# Mutating a minibinder against a putative bacterial zinc protease domain

The binder covers a target surface made of a strand with backbone available for pairing, nearby loops, and a helix bearing arginine. The target is a bacterial putative ATP-dependent zinc protease domain-containing protein, and the binder is an 83-residue minibinder.

Target sequence: MEVIGYIERVDLPGLELFALDAKIDTGADSCSMHCDDIEVEGENVIFTLHDEVHPAYHGKRLTLPIYKVKNVKSSNGSIEERIFVKSMVKLGCKTYEAEISLTNRENMKYPMLIGRRFLSHHYLIDVSHKYITKDK

Starting binder: MKLLSQKRVFVKYKGKSILFEFYQIYDENTGEIRYFLNVADYDDDDDFDDDDFLDELIQNLINGKYDDDFVLINEPKEKIIIQ

Co-folded model of the target and the binder:
């Protein structure tokens, strides 16, 4: 298994996102990603990859097929409906397909969370260091 | 790298289960102790996420709160099945 830190930068080439800050989050089942203006049109989701704080975001509006829609229960007990897409995620030396929920979360420190489903059987997490998979 | 200790951490949280392996490793090149976490198993039909609970658990593991090589965590405080 490849060793990663608890914070890393990932690439999502299909979304034209490179060096995106991500929290390695074993508390999350699935990956999630911040985006703006999430709209459903038929079997597609339309969203904008914009955030003034995170430099990997480019402001483009993208359309992807909906992979699934899933209810997610927050720690305060409220239920939120989340739309999932599939995209390839490069983390360290490896690239895997991820199921990614789209969410509009202003003021997130890390615009992407990498969850257990993506991490399991692939990565060993150094919980004391960040950015250990930097490009060479 | 030299393995100093290994724990298996079984977490039941709001009816869902995760099995972690937690390693304390001495890095001979830097002289520091490093901590590694492996997600060994989990319930894959879970519709619920809660990263605050597990972040606190990881900090407790780093800080040496648990003495045993097998750690059972049951939150919210439900009965431990293997009494």
């Amino acid at each position: 298994m490849e060793v990663i830190g608890y914070i890393e930068r990932v690439d999502l080439p299909g979304l034209e996102l490179f060096a995106l800050d991500a929290k390695i989050d074993t508390g999350a089942d699935s990956c999630s990603m911040h985006c703006d203006d999430i709209e459903v049109e038929g079997e597609n989701v339309i969203f904008t990859l914009h955030d003034e704080v995170h430099p990997a975001y480019h402001g483009k509006r993208l359309t992807l097929p909906i992979y699934k829609v899933k209810n997610v229960k927050s720690s305060n007990g409220s239920i939120e409906e989340r739309i999932f897409v599939k995209s390839m995620v490069k983390l360290g030396c490896k690239t895997y397909e991820a199921e990614i929920s789209l969410t509009n979360r202003e003021n997130m420190k890390y615009p992407m969370l990498i969850g257990r489903r993506f991490l399991s059987h692939h990565y060993l997490i150094d919980v004391s260091h960040k950015y250990i998979t930097k490009d060479k | 790298m030299k393995l100093l200790s290994q724990k298996r951490v079984f977490v039941k949280y709001k009816g869902k289960s995760i099995l972690f392996e937690f390693y304390q490793i001495y890095d001979e090149n830097t002289g520091e102790i490093r901590y590694f976490l492996n997600v060994a198993d989990y319930d894959d039909d879970d519709d619920f996420d809660d990263d605050d609970f597990l972040d606190e658990l990881i900090q407790n593991l780093i800080n040496g709160k648990y003495d045993d090589d097998f750690v059972l965590i049951n939150e919210p405080k439900e009965k431990i099945i293997i009494q």

Every structure and binding outcome described here is computed, not measured. Each candidate mutates the binder and is compared with the baseline, the best design so far.

## 1. D51M

Problem: Binder loop residue Asp51 forms a salt bridge with target Lys23 but lies near the like charge of target Asp25. How does D51M fare?

Solution: Computed binding goes down sharply. No reliable bound arrangement emerges, suggesting that the salt bridge, or a polar side chain here, matters more than relief from repulsion.

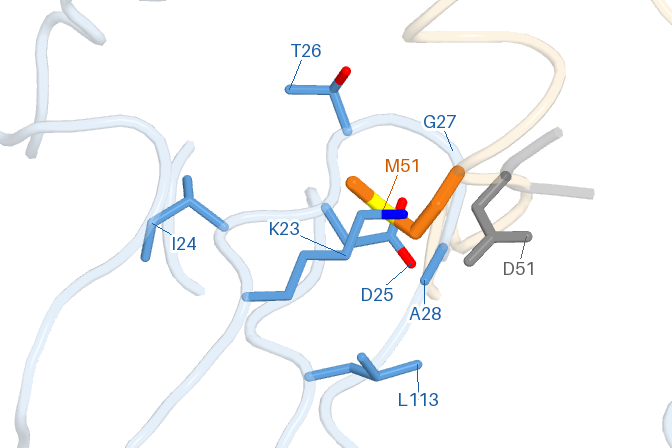
D51M overlaid on the baseline near target Lys23 and Asp25, with the old side chain gray, the new one orange and target residues blue. Here and below, any dashes link polar atoms that lie close in one sampled model; the text follows the consensus of the predictions, so the two can differ.

## 2. D49E

Problem: Asp49, in the binder's fourth strand, only grazes target Gly27, Ala28 and Lys73. What does D49E do?

Solution: It is expected to enhance affinity and becomes the baseline. Glu49 forms salt bridges with target Arg82 and Arg105, hydrogen-bonds to Ser32, rests against Val72 and pairs its backbone with Lys73 and Ser75. The extra methylene probably brings the carboxylate within reach of the arginines.

Elsewhere, binder Lys14 bonds to the backbone of target Ser75, binder Lys16 forms a salt bridge with target Asp29, and binder Asp47 pairs its backbone with target Lys73.

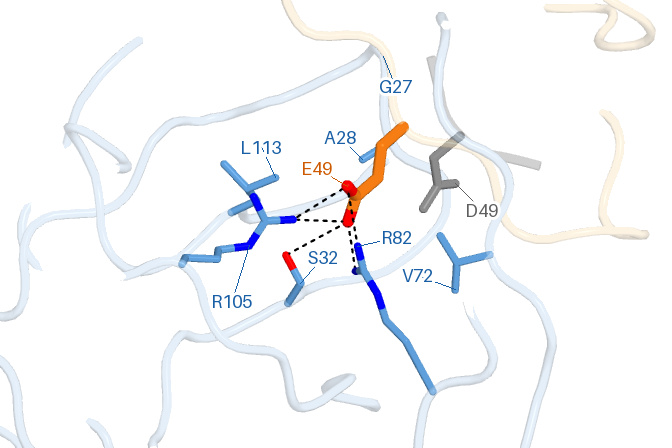
D49E with target Ser32, Val72, Arg82 and Arg105.

## 3. V39N

Problem: Val39, in the binder's third strand, contacts target Thr26 and Arg116, and its backbone bonds to target Ser120. What follows from V39N?

Solution: A large drop in affinity is predicted, and the binder cannot be placed with confidence. A polar amide likely substitutes poorly for valine's branched, nonpolar surface.

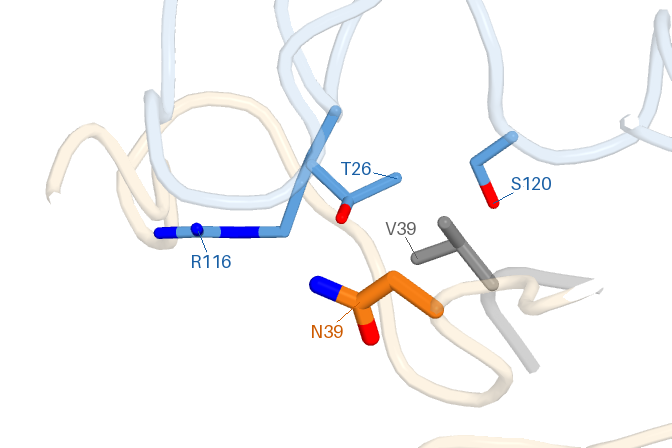
V39N overlaid on the baseline, with target Thr26, Arg116 and Ser120.

## 4. F10Y

Problem: Phe10, in the binder's first strand, has no consistent target contact. What is the effect of F10Y?

Solution: Computed binding falls steeply, leaving no dependable pose. Interface contacts do not explain this; the added hydroxyl may disturb the binder's own fold.

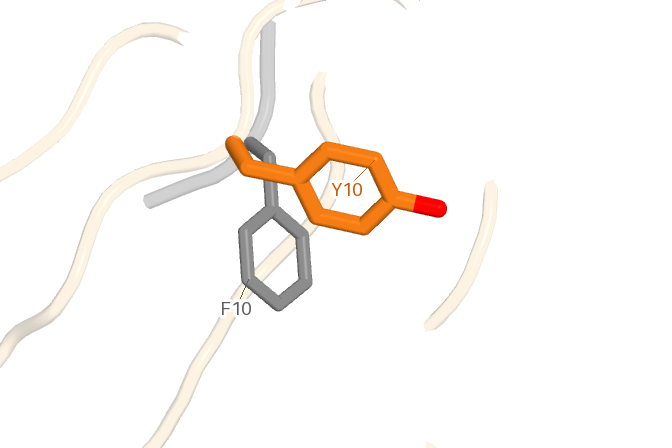
F10Y, with no target residue near enough to draw.

## 5. L37M

Problem: Binder Leu37, in the third strand, pairs its backbone with target Ile125 and leans on target Val127. How does L37M compare?

Solution: The mutation is expected to reduce affinity. Met37 keeps those contacts and adds packing against Ile125, while binder Asn38 meets target Leu124. However, binder Glu32 loses its hydrogen bond to target His129. Leucine's branched shape may seat the strand better.

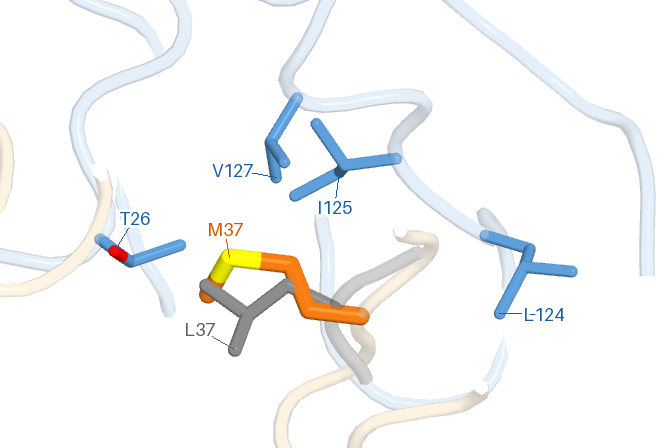
L37M beside target Leu124, Ile125 and Val127.

## 6. R34Y

Problem: Binder Arg34, also in the third strand, forms a salt bridge with target Asp126. What happens with R34Y?

Solution: Predicted affinity is greatly reduced. Tyr34 lies against target His129, but the salt bridge is gone, as are the links from binder Lys14 and Lys16 to target Ser75 and Asp29. New contacts elsewhere with target Arg116 and Arg117 apparently cannot compensate.

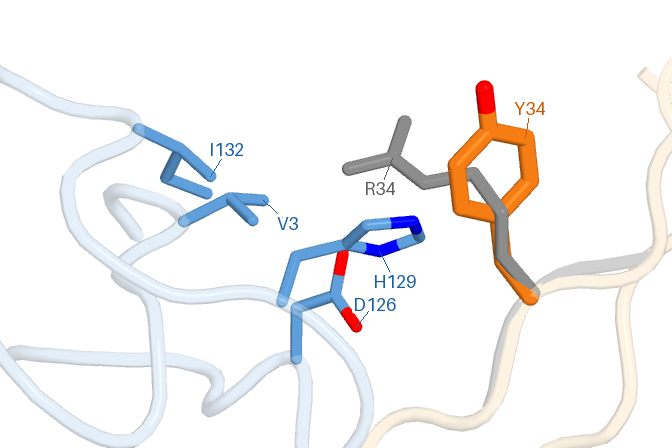
R34Y with target Asp126 and His129.

## 7. L37N

Problem: Binder Leu37 offers its backbone to target Ile125 and its side chain to target Val127. What does L37N bring?

Solution: Computed binding goes far down, and no convincing complex forms. Together with the milder loss for methionine, this suggests that the position needs a nonpolar side chain, preferably of leucine's shape.

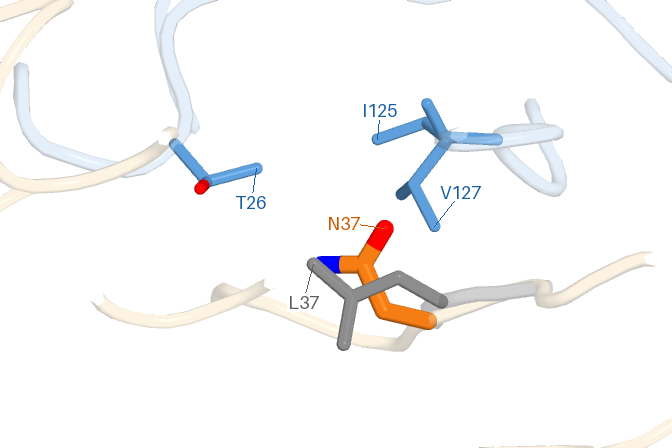
L37N overlaid on the baseline, with target Thr26, Ile125 and Val127.

## 8. D43N

Problem: Binder loop residue Asp43 just brushes target Asp29. How does D43N affect binding?

Solution: Computed binding goes up, and D43N joins D49E in the baseline. Asn43 has the same faint contact, so no new bond explains the gain. Removing a negative charge near Asp29, within a very acidic binder segment, may ease repulsion.

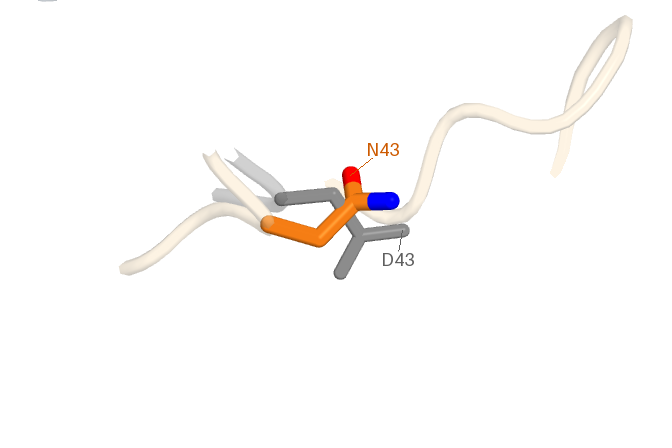
D43N, with no target residue within drawing distance.

## 9. K14E

Problem: Binder loop residue Lys14 hydrogen-bonds to the backbone of target Ser75. What results from K14E?

Solution: The charge reversal is expected to reduce affinity. Glu14 merely skims target Lys73; binder Ile62 leaves target Val127, while binder Arg34 meets target His129. Glutamate probably cannot replace lysine as a hydrogen-bond donor.

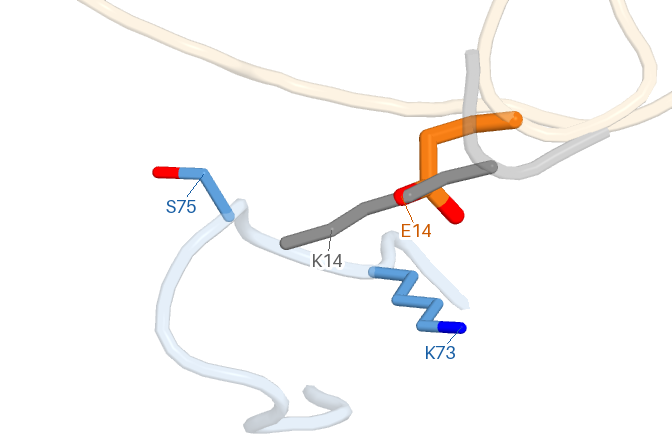
K14E near target Lys73 and Ser75.

## 10. R34S

Problem: Binder Arg34 pairs its positive charge with target Asp126. How does R34S fare?

Solution: Modelled binding drops heavily, with no trustworthy placement on the target. Since bulky tyrosine and small serine both fare badly, arginine's charge and reach seem to be what count.

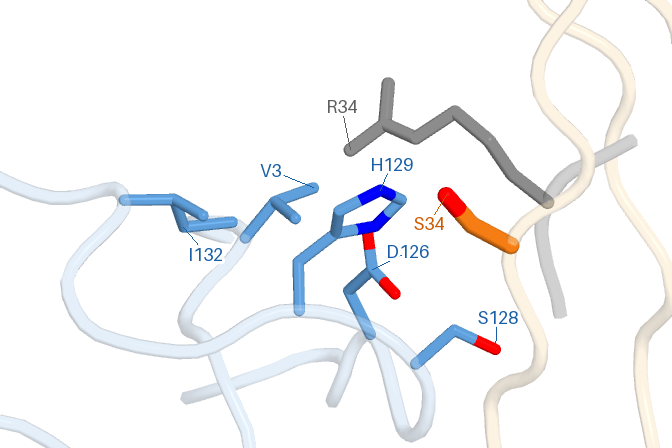
R34S overlaid on the baseline, with target Asp126 and His129.

## 11. D47S

Problem: Binder Asp47, in the fourth strand, forms salt bridges with target Lys70 and Arg117. It also hydrogen-bonds to the target's Ser30, touches Val72, pairs its backbone with Lys73 and sits near the like-charged Asp29. What does D47S do?

Solution: Computed binding goes down. Ser47 retains the Val72 and Lys73 contacts and gains a backbone hydrogen bond to Asp29, but loses the salt bridges and the Ser30 bond. Those attractions likely outweigh the repulsion removed.

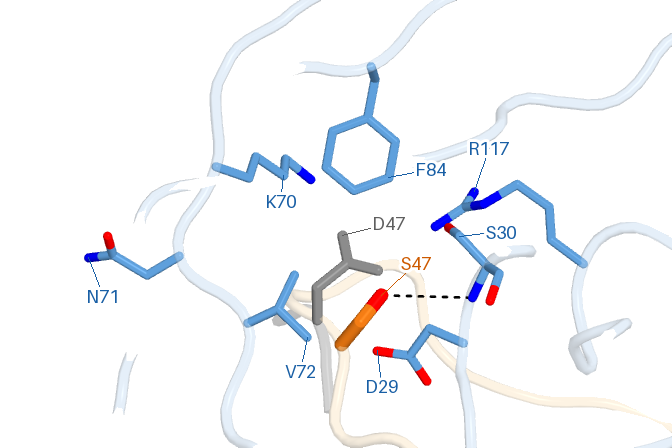
D47S among target Asp29, Ser30, Lys70 and Arg117.

## 12. Y35F

Problem: Binder Tyr35, in the third strand, pairs backbone to backbone with target Val127. What follows from Y35F?

Solution: Removing the hydroxyl is expected to reduce affinity greatly. Phe35 keeps the backbone pairing, so the contacts leave this loss unexplained.

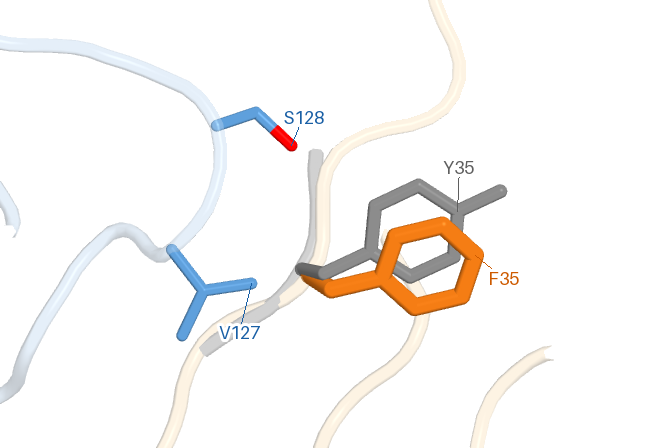
Y35F beside target Val127 and Ser128.

## 13. E49H

Problem: Binder Glu49 now bridges to the target's Arg82 and Arg105, bonds to its Ser32 and Lys73 backbone, and touches its Ala28 and Leu113. How does E49H compare?

Solution: Predicted affinity falls sharply. His49 touches Ala28, hydrogen-bonds to Arg82 and pairs its backbone with target Ser75, but forms no salt bridge. Aspartate is shorter and histidine lacks the negative charge, so the site appears to reward glutamate's combination of length and charge.

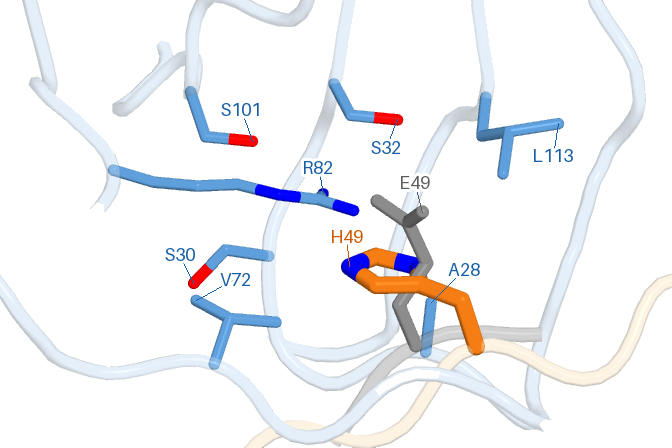
E49H with target Ala28, Ser32 and Arg82.

## 14. F20A

Problem: Phe20, in the binder's second strand, rests on target Thr26. What happens with F20A?

Solution: Computed binding goes down by a wide margin. Ala20 makes no lasting contact, and binder Leu37, Val39 and Tyr42 lose interactions, although binder Phe53 now meets target Thr26 and Gly27. The ring at position 20 may also brace the third strand.

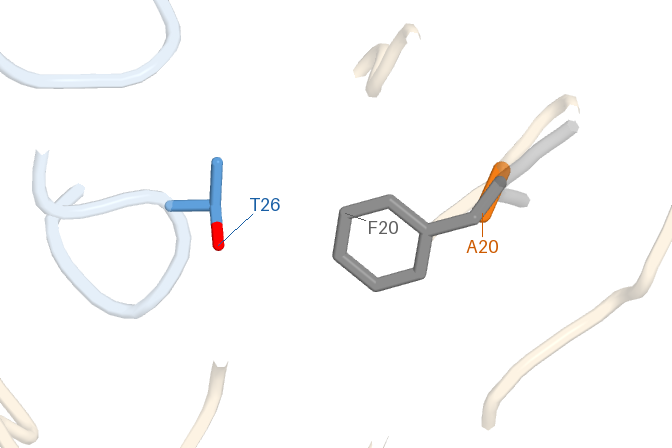
F20A next to target Thr26.

## 15. K16L

Problem: Binder Lys16, in the second strand, forms a salt bridge with target Asp29 while lying near the positive target Arg116. What is the effect of K16L?

Solution: Lower affinity is expected. Leu16 scarcely reaches target Gly27 and Arg116, and hydrogen bonds elsewhere to target His129 and Ser30 disappear despite some new packing. The salt bridge seems worth the nearby repulsion.

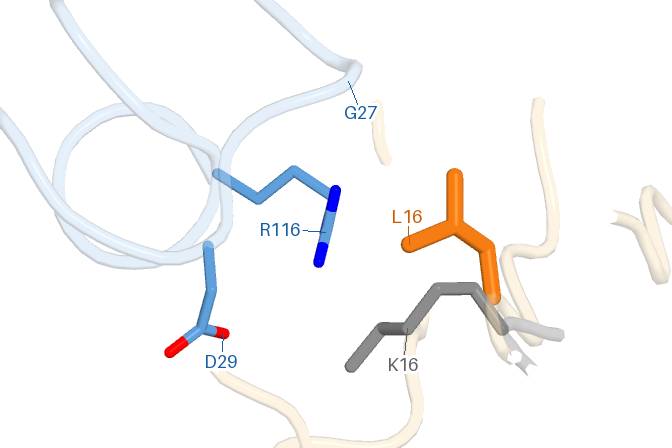
K16L with target Gly27, Asp29 and Arg116.

## 16. D46Q

Problem: Binder loop residue Asp46 makes glancing contact with target Asp29 and Lys70. What does D46Q bring?

Solution: Computed binding declines steeply. Gln46 only grazes Asp29. Binder helix residues Leu54 and Ile62 leave target Gly27 and Val127, while binder Arg34 and Phe53 gain contacts. Local contacts explain little, though the helix may have shifted.

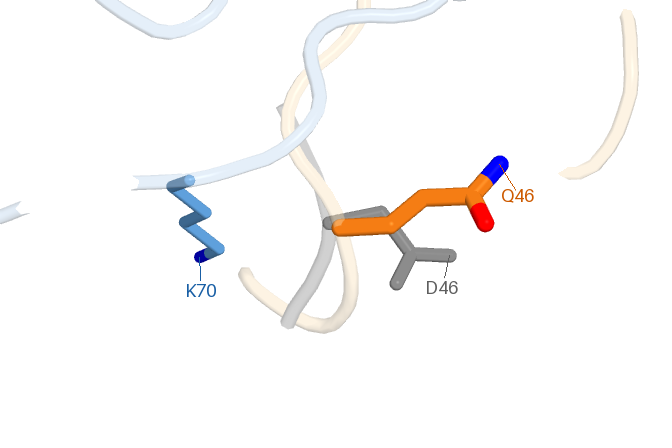
D46Q near target Lys70.

## 17. D50N

Problem: Binder loop residue Asp50 shares a backbone hydrogen bond with target Gly27. How does D50N fare?

Solution: This candidate is expected to reduce affinity. The Asn50 backbone bonds to target Ser75 instead, and binder Lys14, Asp47 and Phe48 lose contacts with target Ser75, Arg117 and Ser74, respectively. The loop probably rearranges at their expense.

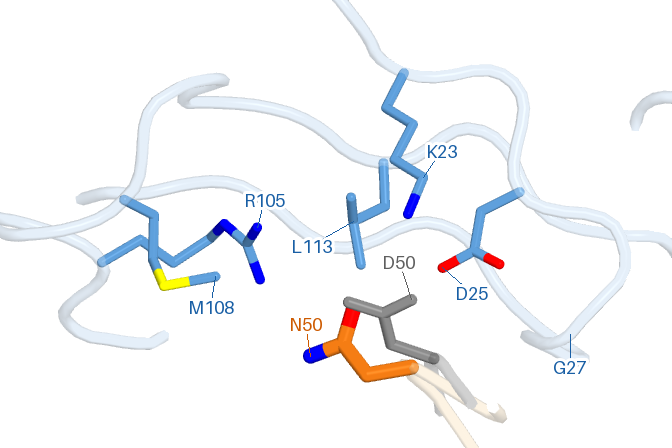
D50N with target Lys23, Gly27 and Arg105.

## 18. Y23D

Problem: Tyr23, in the binder's second strand, lies against target Leu124. What results from Y23D?

Solution: Computed binding goes down severely. Binder Asp23 finds no stable partner, and binder Phe36 also loses Leu124. A short, charged side chain is likely a poor cover for this nonpolar patch.

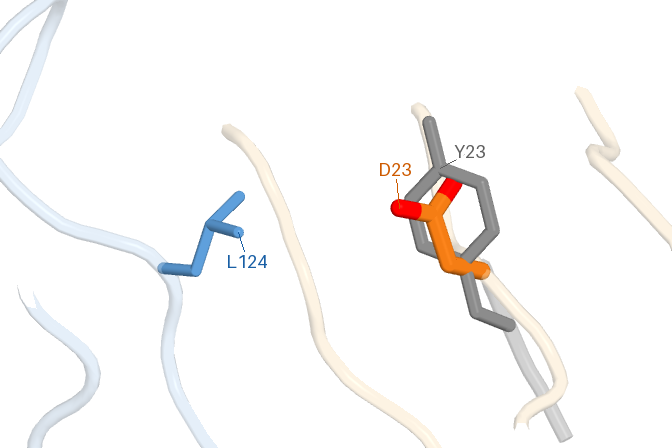
Y23D beside target Leu124.

## What the target wants

The best design overall carries D49E/D43N. Its interface is confidently predicted, and its computed binding is higher than that of the start.

Final binder: MKLLSQKRVFVKYKGKSILFEFYQIYDENTGEIRYFLNVADYNDDDDFEDDDFLDELIQNLINGKYDDDFVLINEPKEKIIIQ

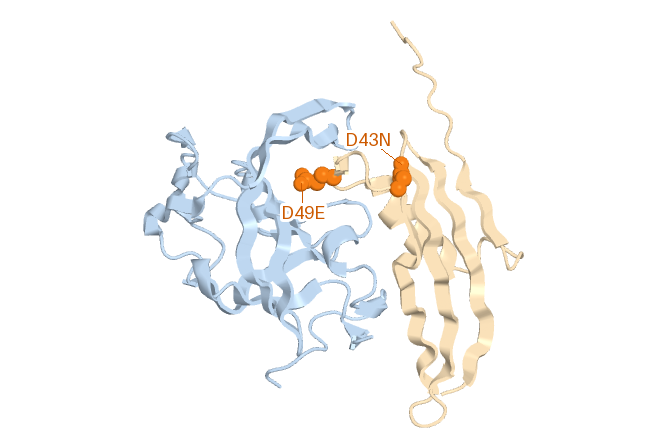
The final complex, with the target pale blue, the binder pale orange and the D49E/D43N side chains as orange spheres.

The predictions favor a binder strand paired with target Ile125 and Val127, carrying positive Arg34 for target Asp126, tyrosine at 35, and branched, nonpolar Leu37 and Val39. Beside it, the binder's aromatic Phe20 and Tyr23 cover target Thr26 and Leu124.

They also favor matched charges: binder Glu49 reaching target Arg82 and Arg105, binder Asp47 meeting target Lys70 and Arg117, and binder Lys16 facing target Asp29. Binder Lys14 supplies a hydrogen-bond donor for the target backbone.

The modelled results argue against removing these salt bridges or putting small or polar residues at the nonpolar packing positions. Neutral asparagine is preferred at binder position 43, but aspartate fares better than the replacements tried at 46, 50 and 51. Even adding a hydroxyl to binder Phe10 or removing one from Tyr35 is predicted to be costly.